Reshaping a nanobody against a cupin domain

The surface covered by this nanobody was a patch of beta strands and adjoining loops on a cupin domain-containing protein from Salipaludibacillus agaradhaerens. It mixed exposed backbone with aliphatic, polar and charged side chains.

Target sequence: MLMEVAFKAGGIGESHSHLHEQISYCFKGKVAFHIDGETLRIHAGQSVVIPSHTEHGVTALEDNTLRDAFTPLRQELLNT

Starting nanobody sequence: EVQLVESGGGLVQAGGSLRLSCVASGIDIANLGLAWYRQPPGNERDWVATIYYGFAVYADSVKGRFTVSRDNAKNTLYLQMNSLEPEDTATYYCWDNRNDIWGQGTLVTVSS

A model of the two together, with the target as the first chain:
Amino acid sequence: MLMEVAFKAGGIGESHSHLHEQISYCFKGKVAFHIDGETLRIHAGQSVVIPSHTEHGVTALEDNTLRDAFTPLRQELLNT
Amino acid sequence: EVQLVESGGGLVQAGGSLRLSCVASGIDIANLGLAWYRQPPGNERDWVATIYYGFAVYADSVKGRFTVSRDNAKNTLYLQMNSLEPEDTATYYCWDNRNDIWGQGTLVTVSS
Repeated sequence: MLMEVAFKAGGIGESHSHLHEQISYCFKGKVAFHIDGETLRIHAGQSVVIPSHTEHGVTALEDNTLRDAFTPLRQELLNT
Repeated sequence: EVQLVESGGGLVQAGGSLRLSCVASGIDIANLGLAWYRQPPGNERDWVATIYYGFAVYADSVKGRFTVSRDNAKNTLYLQMNSLEPEDTATYYCWDNRNDIWGQGTLVTVSS
């Protein structure tokens, strides 16, 4: 599953967790990911991997565009 | 009803310091993402700083001079502004990310 997400500078994607592994690719701008209490800054052309069930939030350092890809663990788990 | 009320603005000379306060009511700020923005006269509103739990991030123009913090017991967000420059002259607003609520603003004027 692929999603496009954008925040204005200073905006916050509130912290949460989910079953799926997530790869967030910064298409434009700059953001800071807050993953399990650690902060990782990425800018355009960089990505971050967020493991399954890992608490994560994001703070925008610039106006940005992120592309989020989710990888299901197994198809049978999603269809049960 | 959720409200944010800024205070602490005023006239200060270049090189001076000022602390702004943003008192929240109707919500508990402990779990919120909160930010400071500023609007210079005749210009668009610019991001200044954001705090979310233990994380604080700053615009490049204020990094090293400004510090955002909060006191959860007082339900108050702060912006400590040091080494002020005339370019910091603006109306400063606090913002609640979750509810998309702004304060009324407090004017900071930095004279040279």

Every structure and effect described here came from computational prediction, and none was measured. Residues are numbered sequentially along each chain, without an antibody numbering scheme.

In the starting model, the binder's framework Tyr37 and Trp47 met the target around Ala9. CDR2, the second complementarity-determining region, covered target Ile12, Ser15, His34, Thr59 and Leu61, while CDR3 lay along the target from Lys8 to Glu14. Each step altered the parent sequence, meaning the best design up to that point.

In the first step, as a result of Asn97Thr in CDR3, predicted affinity decreased. Asparagine had rested against target Ile12 and hydrogen-bonded to its backbone. Threonine kept the packing but lost the bond, suggesting that its shorter polar side chain could not stand in for the amide.

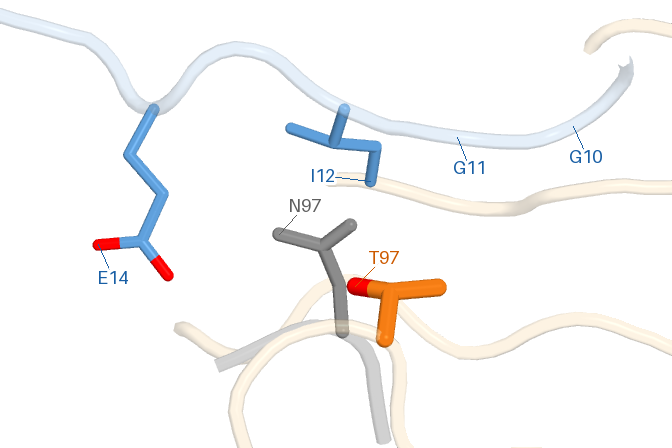
Asn97Thr near target Gly11, Ile12 and Glu14, with the old side chain gray, the new one orange and target residues blue. These views use one predicted model apiece and draw its polar contacts as dashes; the text goes by what most predictions agree on, which may be fewer bonds.

With Asn97Val introduced, the modelled affinity fell. Valine also touched target Ile12, but its side chain cannot form hydrogen bonds. Contacts shifted elsewhere too: binder Tyr52 and Phe55 found new packing partners, while binder Tyr37 lost its bond to target Ala9. Asn97 was retained.

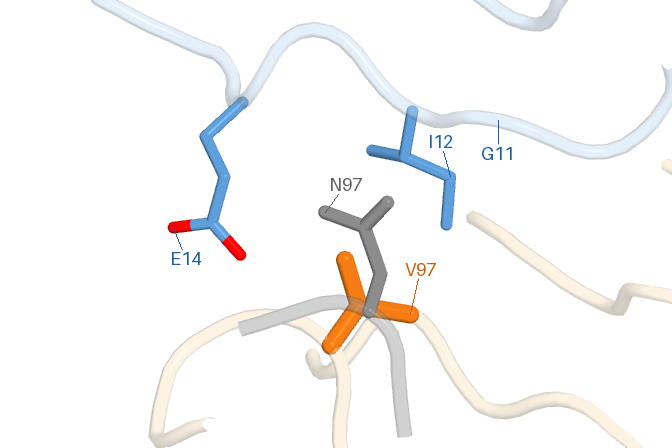
Asn97Val beside target Gly11, Ile12 and Glu14.

Val57His, placed in CDR2 of the parent sequence, appeared favorable to predicted binding. Histidine preserved valine's contacts with target Thr59 and Leu61 and also reached target His34, forming a hydrogen bond. Its ring probably suited this spot by offering both a flat packing face and polar nitrogens. The substitution was carried forward.

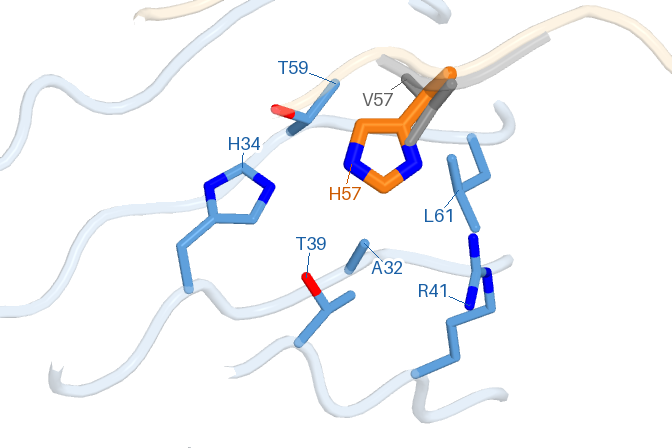
Val57His among target His34, Thr59 and Leu61.

When Asn97Arg was introduced into the new parent sequence, computed binding was greatly weakened. The variant could not be placed reliably on the target, so its contacts were unknown. A long, charged arginine may have been unable to reproduce asparagine's close fit to the backbone of target Ile12.

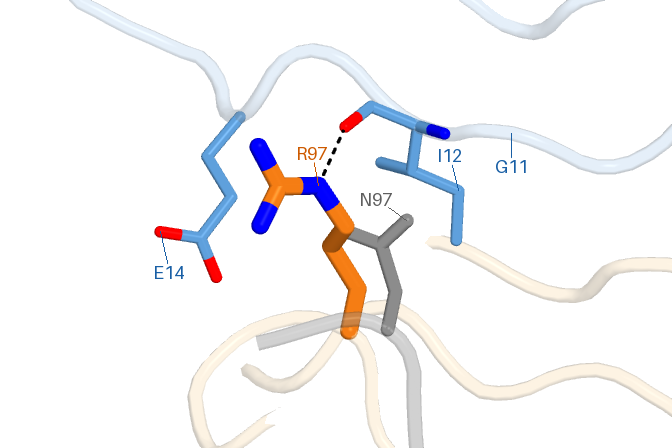
Asn97Arg with target Gly11, Ile12 and Glu14.

As a result of Asp28Ser in CDR1 together with Tyr53Lys, Gly54Gln and Phe55Tyr in CDR2, predicted affinity increased. Binder Tyr53 had made no consistent contact, whereas lysine hydrogen-bonded to target Ser15 and formed a salt bridge with target Glu55. Binder Tyr55, with its added hydroxyl, kept the ring contacts with target His34 and Gly37 and gained a bond to the Gly37 backbone. Binder Gln54 only grazed the target, and Ser28 stayed clear. The new polar contacts offered a plausible explanation, although no one substitution could be credited. All four entered the parent sequence.

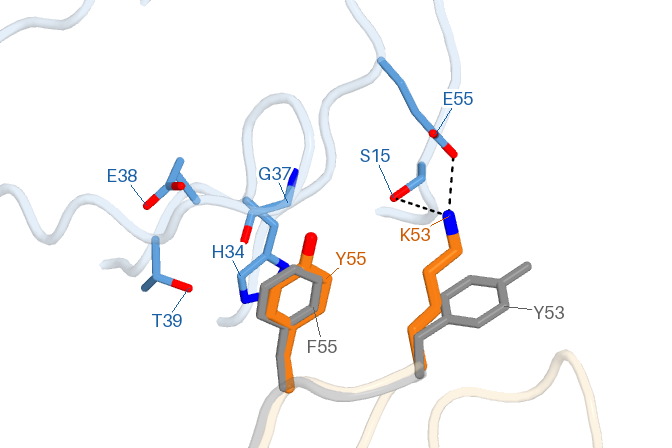
Phe55Tyr and Tyr53Lys near target Ser15, His34, Gly37 and Glu55.

With Tyr52Arg introduced in CDR2, the expected affinity fell sharply. Tyrosine had lain across target Ile12, Glu14 and Ser15 and bonded to the Ser15 backbone. Arginine still bonded to Ser15 but packed only against Ile12, and binder Lys53 and Tyr55 lost their hydrogen bonds. The aromatic ring apparently helped seat the surrounding loop, and it was kept.

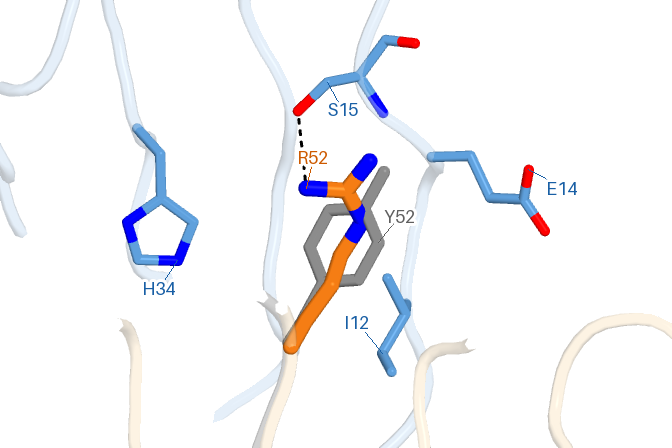
Tyr52Arg beside target Ile12, Glu14, Ser15 and His34.

The combination of Leu34Val, Ala35Lys, Thr50Ser and Asn97Phe, spanning all three CDRs, seemed highly unfavorable to modelled binding. No dependable complex emerged. In the parent sequence, Leu34 and Ala35 had only brushed the target, while Thr50 and Asn97 bonded to its backbone at Gly10 and Ile12. Losing the asparagine probably contributed, but its share could not be separated.

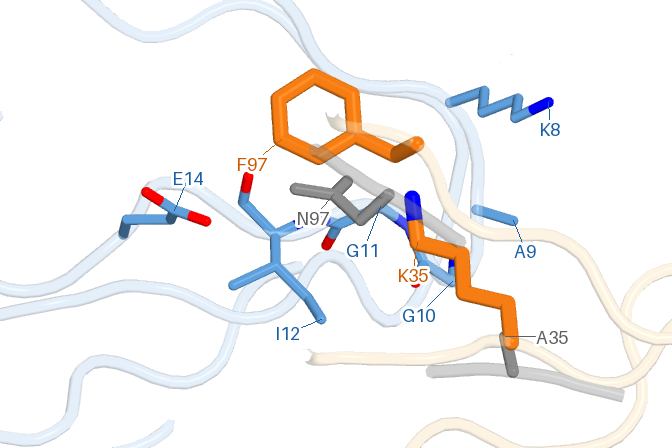
Asn97Phe and Ala35Lys, laid onto the earlier design's pose, near target Ala9, Gly10, Gly11 and Ile12.

When Asn31Ile, Gly33Leu, Leu34Tyr and Tyr52Leu were introduced, predicted binding was severely weakened, and the binder's position became uncertain. This step removed the ring of binder Tyr52 and enlarged CDR1 residues 33 and 34, which had lightly touched target Ile12. Either change might have disturbed the fit. Binder Asn31 had made no lasting contact.

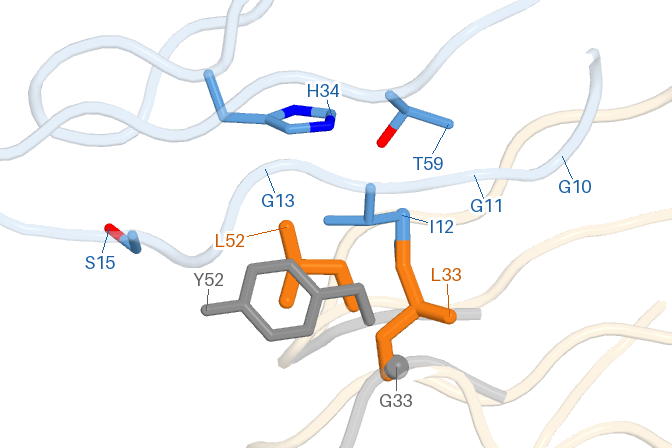
Tyr52Leu and Gly33Leu with target Ile12, Ser15, His34 and Thr59.

As a result of the reversion His57Val, computed affinity decreased. Valine still lay against target Thr59 and Leu61, but the hydrogen bond to target His34 disappeared. This mirrored the earlier step at the same position and supported the value of that bond. Histidine stayed in the parent sequence.

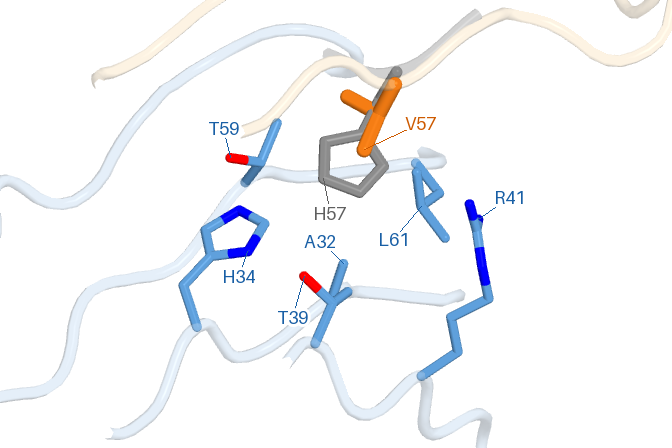
His57Val among target His34, Thr59 and Leu61.

With Leu34Met, Tyr55Leu, His57Gln and Arg98Gly introduced, the modelled affinity fell steeply. Methionine, like the leucine it replaced, scarcely met target Ile12. Binder Leu55 lost contact with target Gly37, Gln57 bonded to target Arg41 in place of His34, and Gly98 gave up a salt bridge to target Glu14. Binder Lys53 also lost its bond to target Ser15, so the cost may have been spread over several polar contacts.

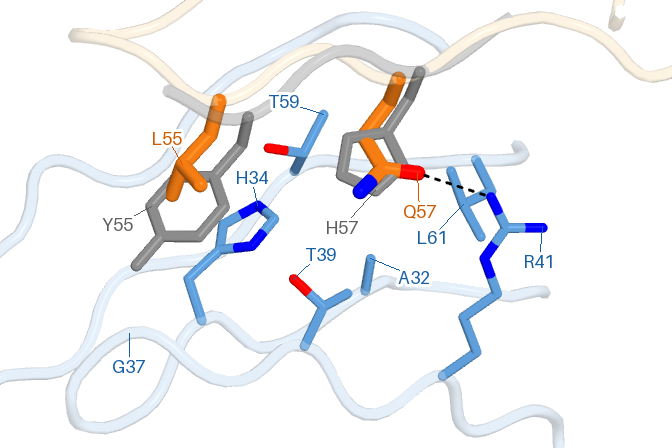
His57Gln and Tyr55Leu near target His34, Gly37, Arg41 and Thr59.

Ala35Pro, in CDR1, appeared strongly unfavorable to predicted binding. Proline pressed against target Gly10, which alanine had only skimmed, and CDR3 packing shifted: Trp95 left target Gly11, and Asn97 moved from target Ile12 to Gly11. These modest changes hardly explained so large a loss. Proline's constrained backbone and missing amide hydrogen may have distorted the binder itself.

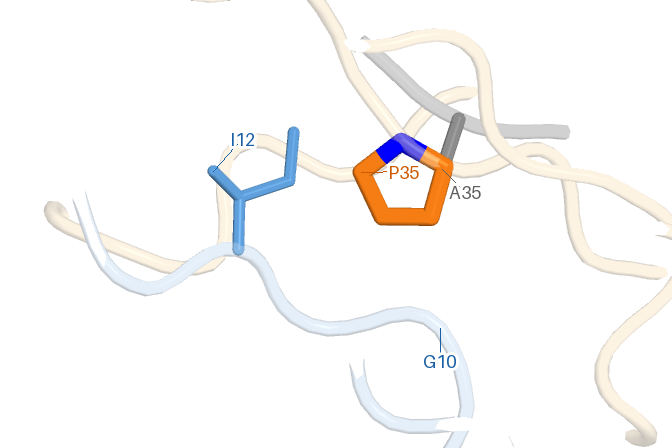
Ala35Pro beside target Gly10 and Ile12.

When Arg98Met was introduced into CDR3, computed binding was greatly weakened. Arginine had lain against target Glu14 and paired with its negative charge. Methionine, long but neutral, made only glancing contact, which suggested that length was no replacement for charge.

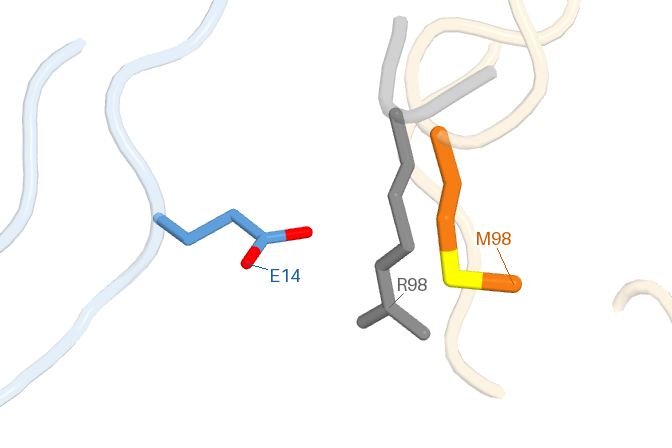
Arg98Met beside target Glu14.

As a result of Asn31Gly, Thr50Val, Tyr52Arg and Arg98Lys, predicted affinity decreased sharply. The model gave no trustworthy arrangement of the two proteins. Tyr52Arg had already been costly alone, and valine lacked the hydroxyl of Thr50, which had bonded to the backbone of target Gly10. Whether lysine could serve at binder position 98 remained unresolved.

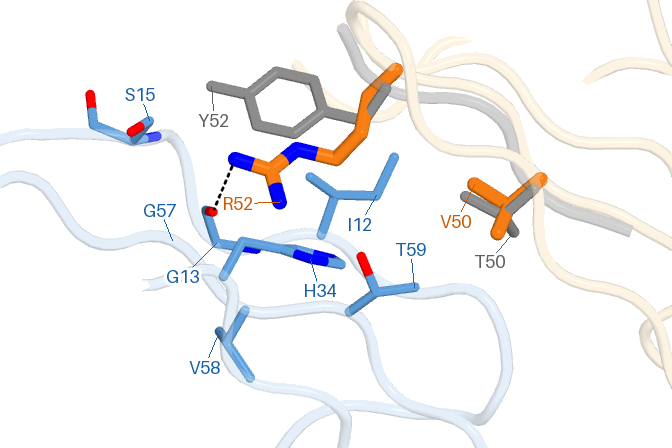
Tyr52Arg and Thr50Val with target Ile12, Ser15, His34 and Thr59.

With Gly33Val introduced in CDR1, the expected affinity fell a long way. Glycine had sat just within reach of target Ile12, and the variant found no well-defined placement. Contacts therefore could not explain the result, although a branched side chain might have crowded the interface or disfavored a backbone shape open to glycine.

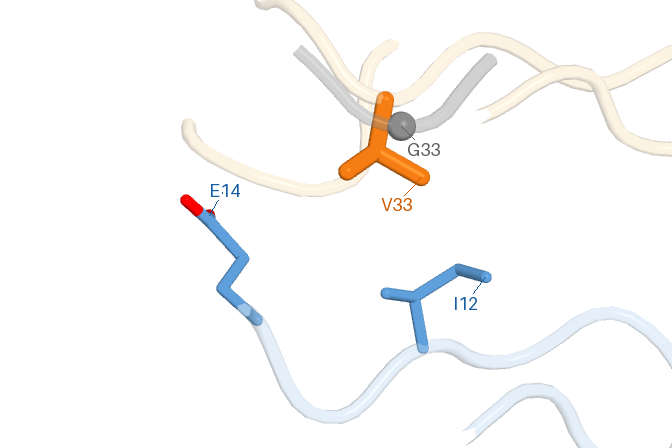
Gly33Val near target Ile12 and Glu14.

Arg98Gly, placed alone in the parent sequence, seemed unfavorable to modelled binding. The salt bridge and packing with target Glu14 dwindled to a faint touch, again pointing to the charge pair. The contacts did not reveal why glycine cost less than methionine had. Arg98 was retained.

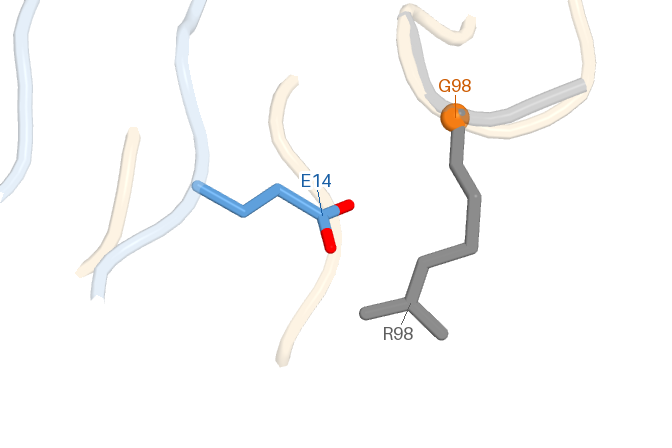
Arg98Gly beside target Glu14.

When Ala35Leu, Ile51Met, His57Lys and Trp95Thr were introduced, predicted binding was much weakened, and no reliable interface could be read. Binder Ala35 and Ile51 had been marginal contacts, but His57 had bonded to target His34, and Trp95 had covered target Lys8 and Gly11. A small threonine was unlikely to replace that broad ring, though any of the four substitutions could have contributed.

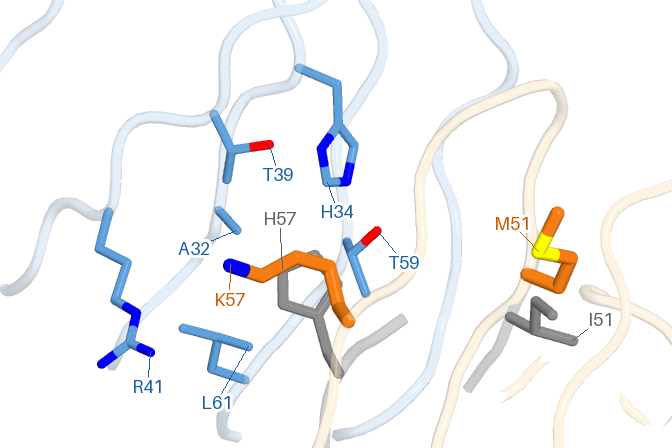
His57Lys and Ile51Met with target His34, Arg41, Thr59 and Leu61.

After Ala35Val, computed affinity held about level. Valine packed more fully against target Gly10, while binder Lys53 lost its bond to target Ser15 and Trp95 its contact with target Gly11. Gains and losses may have cancelled, and size alone now seemed an unlikely reason for the proline result. With no clear advantage to valine, the parent sequence kept alanine.

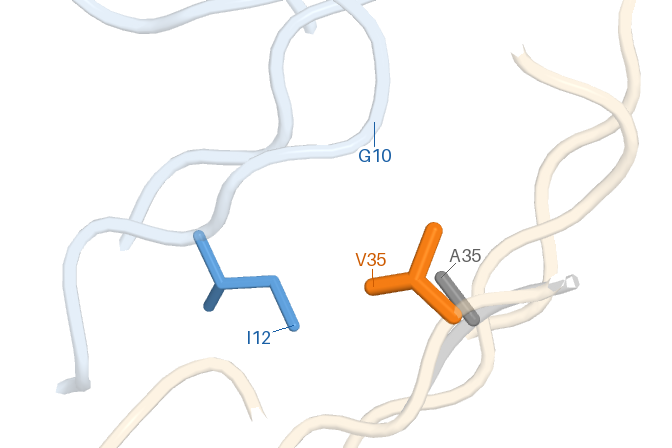
Ala35Val beside target Gly10 and Ile12.

With Leu32Asn, Lys53Asn, Tyr55Asp and His57Val introduced, the predicted affinity fell heavily. Binder residue 32 remained out of steady contact. Asn53 lost lysine's bonds to target Ser15 and Glu55, and Val57 lost the bond to target His34. Binder Asp55 made its own bond to that histidine but no longer reached target Gly37, and the new bond apparently did not offset the combined losses.

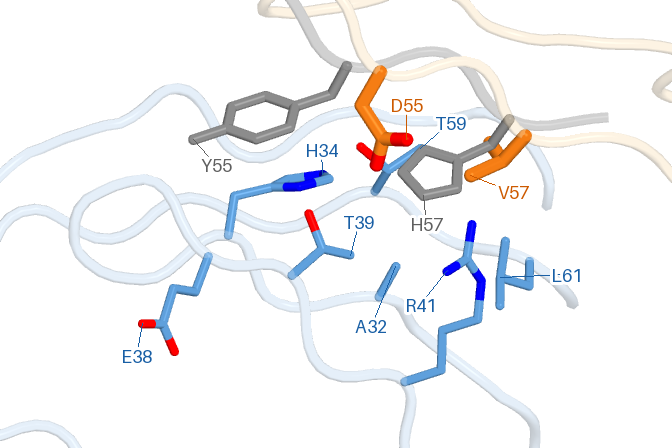
His57Val and Tyr55Asp near target His34, Thr39, Thr59 and Leu61.

Together, Thr50Asn, Tyr52Glu, Tyr55Trp and Arg98Tyr appeared very unfavorable to modelled binding. Some hydrogen bonds were gained, from binder Glu52 to target Ser15 and from the binder's Gly33 backbone to target Glu14. However, Asn50 no longer packed against target Thr59, Trp55 lacked the bond to target Gly37, Tyr98 could form no salt bridge, and Lys53 lost its bond to target Ser15. Glu52 also brought a negative charge beside target Glu14, where repulsion may have added to the cost.

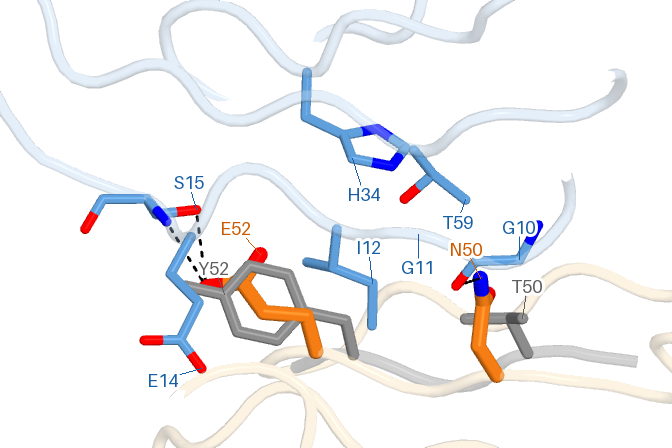
Tyr52Glu and Thr50Asn among target Gly10, Ile12, Glu14, Ser15 and Thr59.

The best design overall thus carried Asp28Ser, Tyr53Lys, Gly54Gln, Phe55Tyr and Val57His. It was predicted to bind far better than the starting nanobody, although its interface was modelled with only moderate confidence and left framework Lys63 near the like charge of target Arg41.

Final nanobody sequence: EVQLVESGGGLVQAGGSLRLSCVASGISIANLGLAWYRQPPGNERDWVATIYKQYAHYADSVKGRFTVSRDNAKNTLYLQMNSLEPEDTATYYCWDNRNDIWGQGTLVTVSS

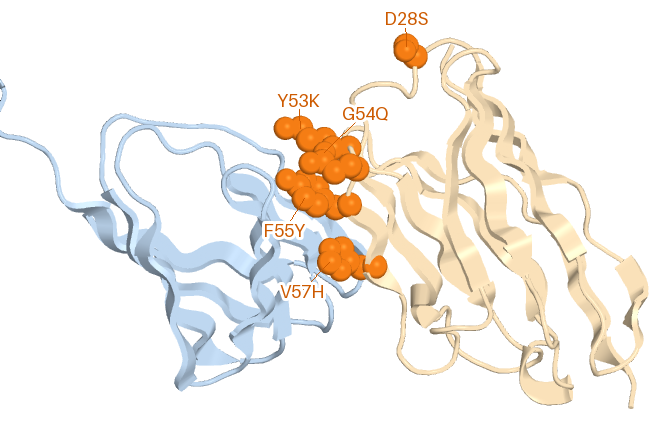
The whole final complex, with the target pale blue, the binder pale orange and side chains that differ from the start as orange spheres.

For this target, the predictions favored a binder that paired packing with hydrogen bonds to exposed backbone. Binder Tyr37, Thr50 and Asn97 supplied such bonds along target Ala9 to Ile12, flanked by the broad rings of Trp47 and Trp95, though of these only Asn97 was varied alone. In CDR2, they favored tyrosine at 52 across target Ile12, Glu14 and Ser15, and histidine at 57 to reach target His34 while covering Thr59 and Leu61. Lysine at 53 facing target Glu55 and tyrosine at 55 facing target Gly37 were favored as part of a group. In CDR3, the positive charge of Arg98 suited target Glu14.

The predictions argued against replacing the binder's amide at 97, the ring at 52 or the charge at 98, and against valine at 33 or proline at 35, where alanine and valine were both tolerated. Added contacts brought no predicted benefit when established hydrogen bonds and salt bridges were given up in exchange.